User: The target is an ESX-1 secretion-associated protein from Nocardia: MNTGESTSDDLYDQARGGTFRLDPAVARECATHFLHFADALDPQVEQSHSIQTLSGFGDFDSAHQLRTGFESKAVSLTETLTTLQSTALHLAAACLLAAGLIQHTDETHSRALLSARAGL

The starting design is an 80-residue minibinder: SLSSKSKQATANFGAMWYHEGSPDAKKFAIKGLENLLESEDDPEAKEYIKEEIKVIKESSPDDKKSPEEIAKEAEKVLKQ

How does it sit on the target?

Expert: This helical binder has no reliably predicted placement. All structures and binding outcomes here are computed rather than measured. Each variant is compared with the parent sequence, meaning the best design so far.

User: What does H19W do to the binder's affinity for the target?

Expert: Lowers it, by prediction. The substitution puts a bulkier ring in helix 1, but neither version docks convincingly, so contacts cannot explain the loss.

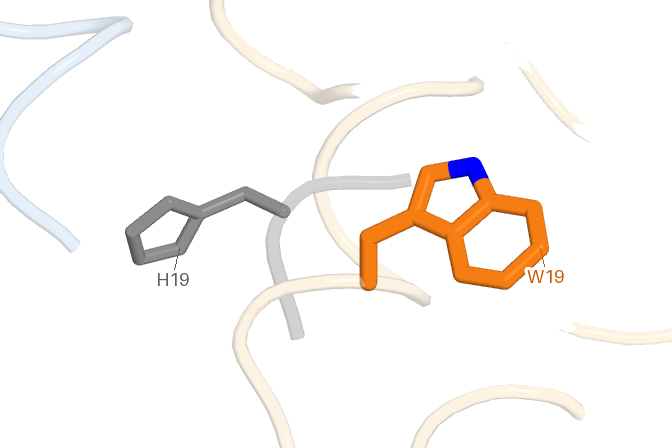
H19W, with the old binder overlaid on the new pose: old side chain gray, new orange, and no target residue (otherwise blue) near enough to draw. Here and below, any dashes link polar atoms that lie close in one sampled model; the discussion ignores those that don't recur across predictions.

User: Does E75L help or hurt?

Expert: It is predicted to hurt. Helix 4 trades a negative charge for a hydrophobic side chain, and the binder's placement remains uncertain.

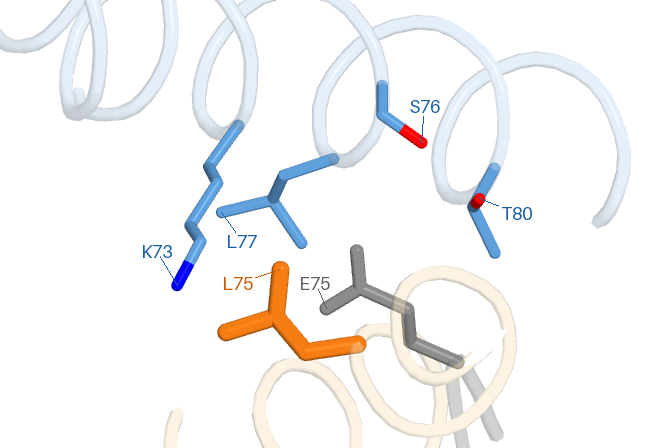
E75L, with target K73, S76, L77 and T80.

User: Assume F13I is introduced. Is binding predicted to drop?

Expert: Yes, it is predicted to drop. A smaller, branched side chain replaces an aromatic ring in helix 1, with no dependable interface to interpret.

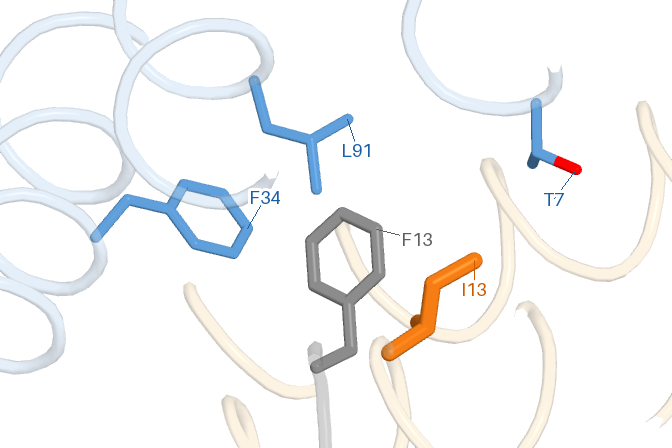
F13I, with target T7, F34 and L91.

User: What does A25Y do to affinity?

Expert: Lowers the computed affinity. A methyl group in helix 2 becomes a large phenolic side chain, and the binder still finds no definite seat.

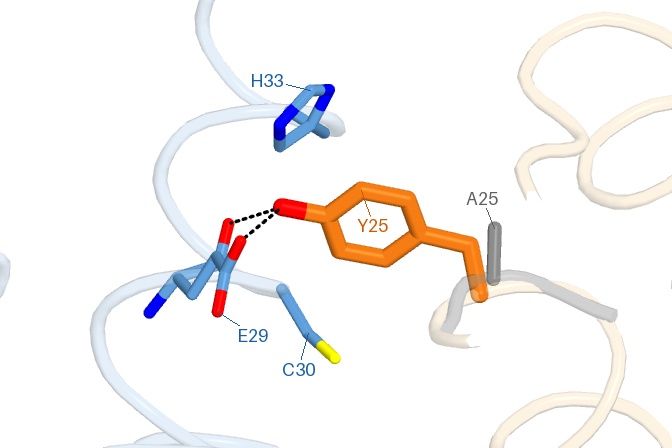
A25Y, old binder overlaid on the new pose, with target E29, C30 and H33.

User: Does M16I help or hurt?

Expert: Hurts, in the prediction. Isoleucine is less flexible than methionine and may suit helix 1 less well, though no reliable contacts support that inference.

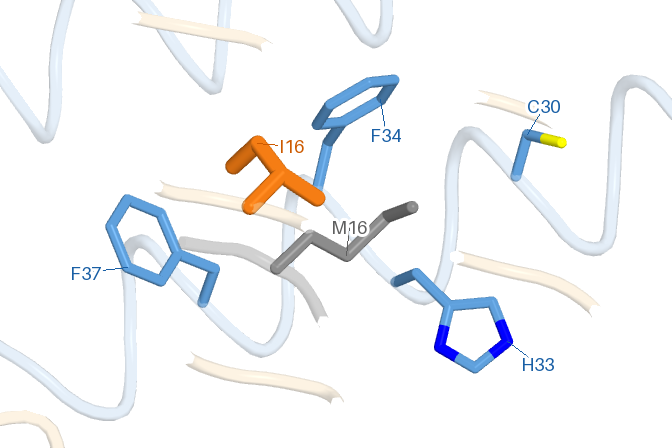
M16I, with target C30, H33, F34 and F37.

User: Suppose K5Q+K31A is introduced. Is binding expected to drop?

Expert: Yes, it is probably weaker in the prediction. Helices 1 and 2 each lose a positive charge, and docking stays unresolved. The starting design remains the parent sequence.

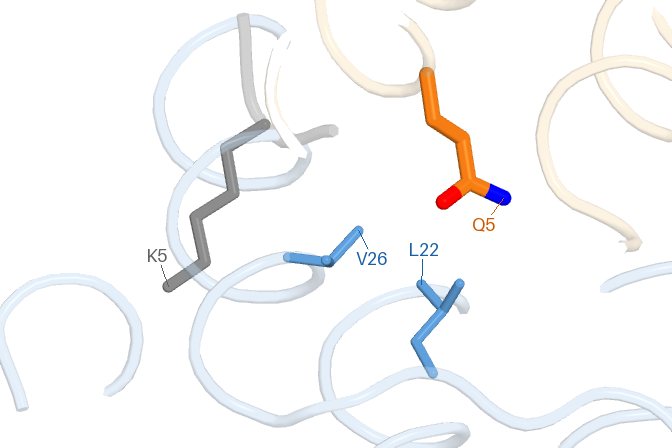
K5Q, old binder overlaid on the new pose, with target L22 and V26.

User: What does A11F+D24S do to affinity?

Expert: Raises predicted affinity greatly, and the binder now adopts a well-defined pose. Its F11, in helix 1, rests against target L84, while S24, in helix 2, hydrogen-bonds to target E29 and H33. The ring plausibly buries hydrophobic surface, and serine may relieve repulsion between aspartate and target E29. Neither substitution can be credited alone, and both enter the parent sequence.

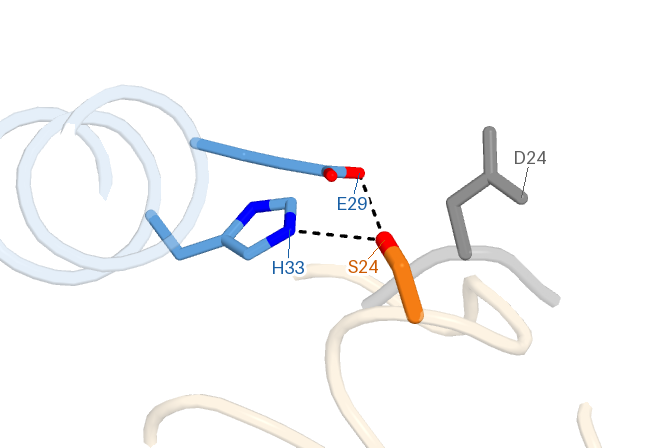
D24S, with target E29 and H33.

User: Does N12L+F13V help or hurt?

Expert: Hurts predicted binding badly. In the parent's helix 1, N12 hydrogen-bonds to the backbone of target L84 and lies against T87, A88 and L91, while binder F13 nestles among target L11, F34 and L91. The variant loses its defined pose. Leucine's side chain cannot form that bond and valine fills less space, so either could be responsible.

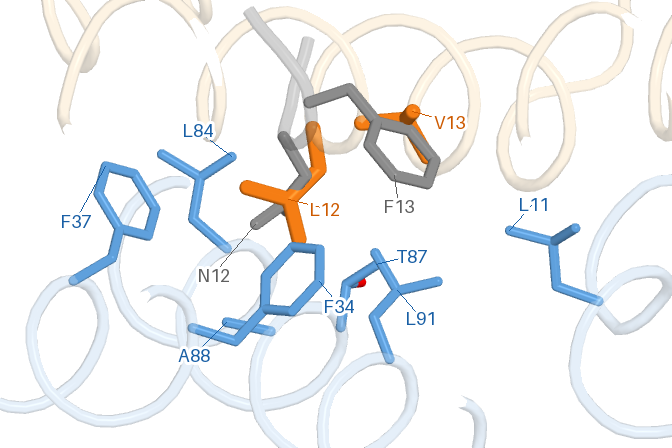
N12L+F13V, with target L11, F34, L84, T87, A88 and L91.

User: Assume N12D is introduced. Is binding predicted to drop?

Expert: Yes, it is predicted to drop steeply, leaving no reliable placement. Aspartate keeps asparagine's size but adds a charge and cannot donate a hydrogen bond to the backbone of target L84. That suggests the neutral amide matters at this largely nonpolar spot.

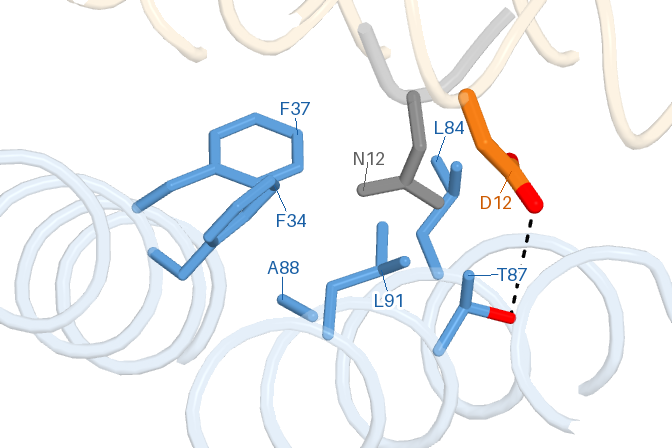
N12D, with target L84, T87, A88 and L91.

User: What does S39G do to affinity?

Expert: Raises it, as modelled. In helix 2, S39 hydrogen-bonds to target Q14, whereas glycine only grazes target T7, S8, D9 and Q14. The backbone of binder N35 now bonds to Q14 instead. Removing the side chain may let this region settle more comfortably, even though binder E40 comes near the similarly charged target D9. The parent sequence takes on S39G.

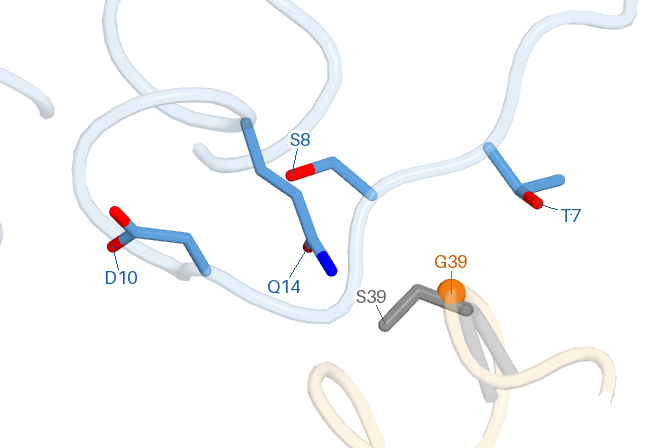
S39G, with target T7, S8, D10 and Q14.

User: On this parent sequence, does E75L help or hurt?

Expert: Hurts severely, by prediction. Binder E75 lies against target L77 in the parent, and with leucine the docking becomes uncertain. Leucine might seem suited to that hydrophobic neighbor, but it loses in both backgrounds, suggesting this position prefers a polar or acidic group.

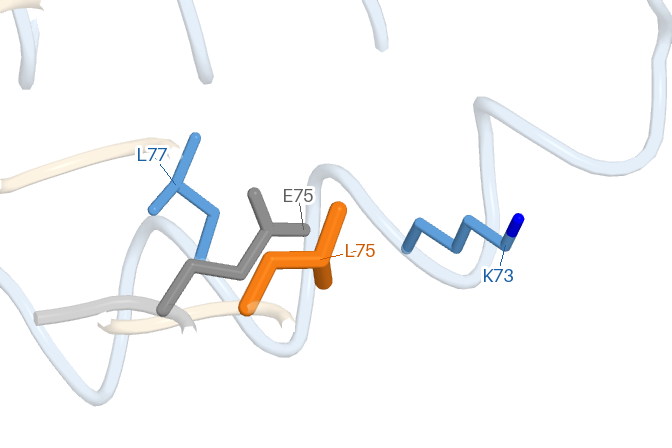
E75L, with target K73 and L77.

User: Suppose W17A+E20Y is introduced. Is binding expected to fall?

Expert: Yes, a large fall is expected, and the pose is no longer dependable. In helix 1, E20 touches and hydrogen-bonds to target H33, while W17 has no consistent target partner. Tyrosine may fit poorly beside H33, or tryptophan may support the binder's own fold. This pair cannot separate those possibilities.

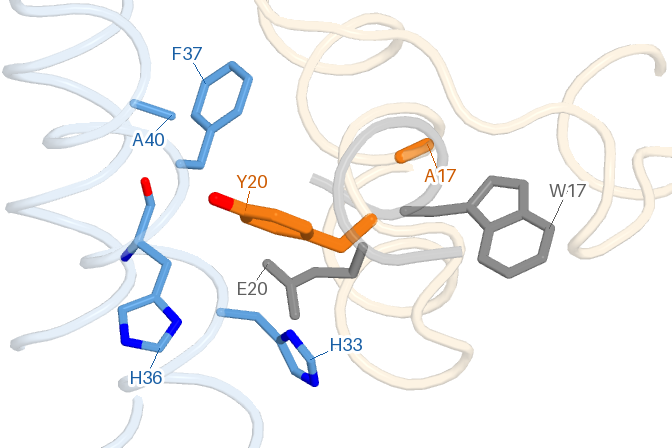
W17A+E20Y, with target H33, H36, F37 and A40.

User: What does F13V+L78T do to affinity?

Expert: Lowers predicted affinity sharply, with no clear docking left. Valine shrinks the side chain facing target L11, F34 and L91, while threonine replaces a helix 4 leucine that only brushes target T80 and L84. Every variant replacing binder F13 fares worse, which points toward the ring, but L78T may contribute.

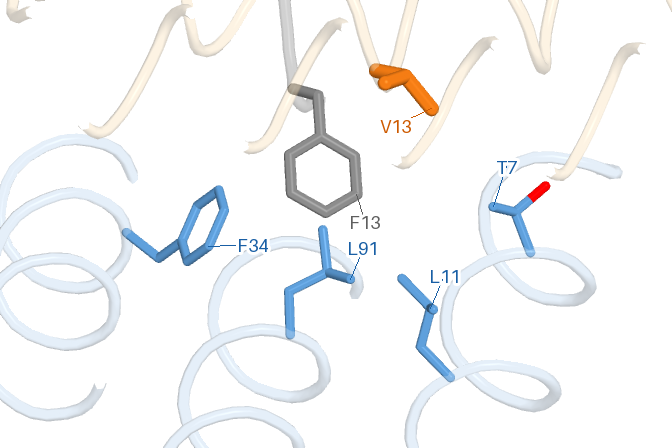
F13V, with target T7, L11, F34 and L91.

User: Does F28N+K79S help or hurt?

Expert: Helps predicted binding. In helix 2, F28 spreads across target V26, E29, C30 and H33, while asparagine meets only C30. Position 79, in helix 4, has no persistent target contact either way. Binder H19 gains contact with target H36, and binder E20 and S24 lose their hydrogen bonds to target H33. These contacts do not readily explain the gain, and neither substitution is isolated. Both join the parent sequence.

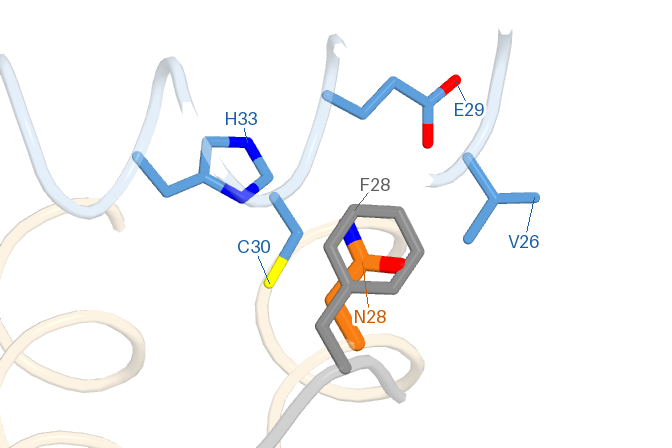
F28N, with target V26, E29, C30 and H33.

User: Assume G39F is introduced. Is binding predicted to drop?

Expert: No, it is predicted to stay about level. Where glycine makes only glancing contact, phenylalanine presses against target L11, Q14, T19 and F20, with a backbone hydrogen bond to target S8. Binder M16 also gains target F37, but binder K5 loses its packing against target D10. Gains and costs may cancel, and the parent sequence keeps glycine.

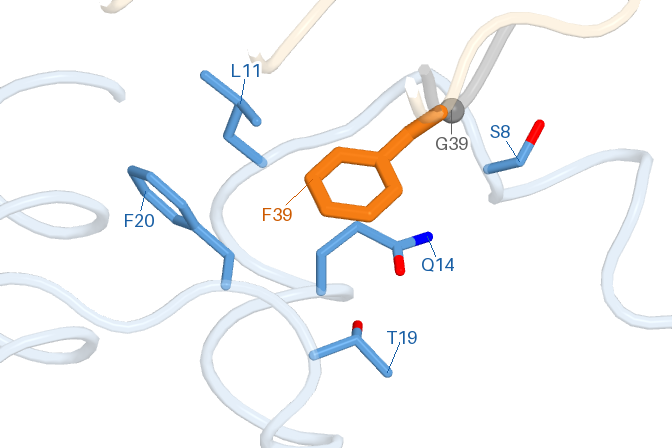
G39F, with target S8, L11, Q14, T19 and F20.

User: What does E75D do to affinity?

Expert: Nothing meaningful; predicted affinity holds steady. In this parent, E75 forms a salt bridge with target K73 and touches L77. The shorter aspartate keeps only the L77 contact, and binder S6 loses its hydrogen bond to target D9. Given the leucine results, an acidic or polar character seems to matter more than the bridge itself. E75 stays.

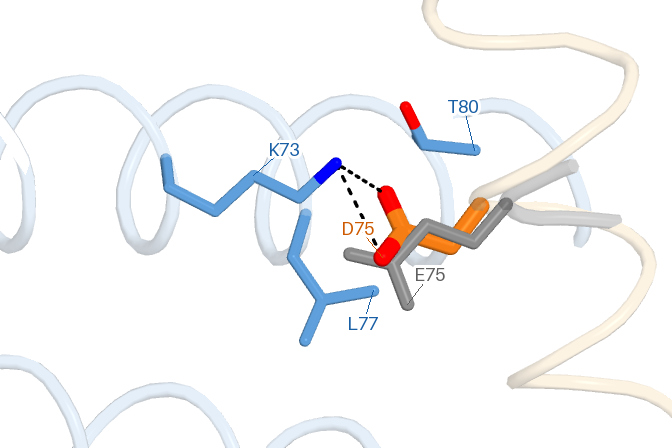
E75D, with target K73, L77 and T80.

User: Which design ranks best overall?

Expert: The one carrying A11F+D24S+F28N+S39G+K79S, which has a confidently modelled interface and is predicted to bind far better than the start: SLSSKSKQATFNFGAMWYHEGSPSAKKNAIKGLENLLEGEDDPEAKEYIKEEIKVIKESSPDDKKSPEEIAKEAEKVLSQ

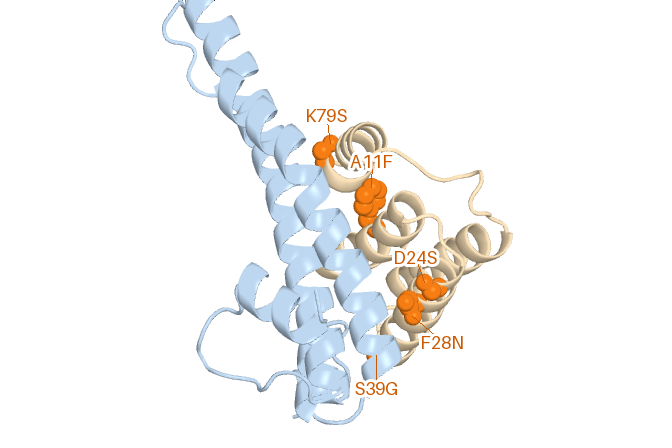
The whole final complex, target pale blue and binder pale orange, with side chains that differ from the start as orange spheres.

User: What does this target want from a binder?

Expert: The predictions favor a helix 1 that covers the target's hydrophobic surface: aromatic F11 against target L84, aromatic F13 against target L11, F34 and L91, and the neutral amide of N12 between them. Binder M16, H19 and E20 extend that face over target H33, F34, H36 and F37.

In helix 2, they favor small, neutral polar residues at 24 and 28, although each appears only alongside another substitution. Position 39 accepts glycine or phenylalanine about equally, so more contact need not mean stronger predicted binding. In helix 4, either acidic residue suits position 75, near target K73 and L77.

The predictions argue against a negative charge at binder position 12, smaller branched side chains at 13, leucine at 75, and the combination W17A+E20Y.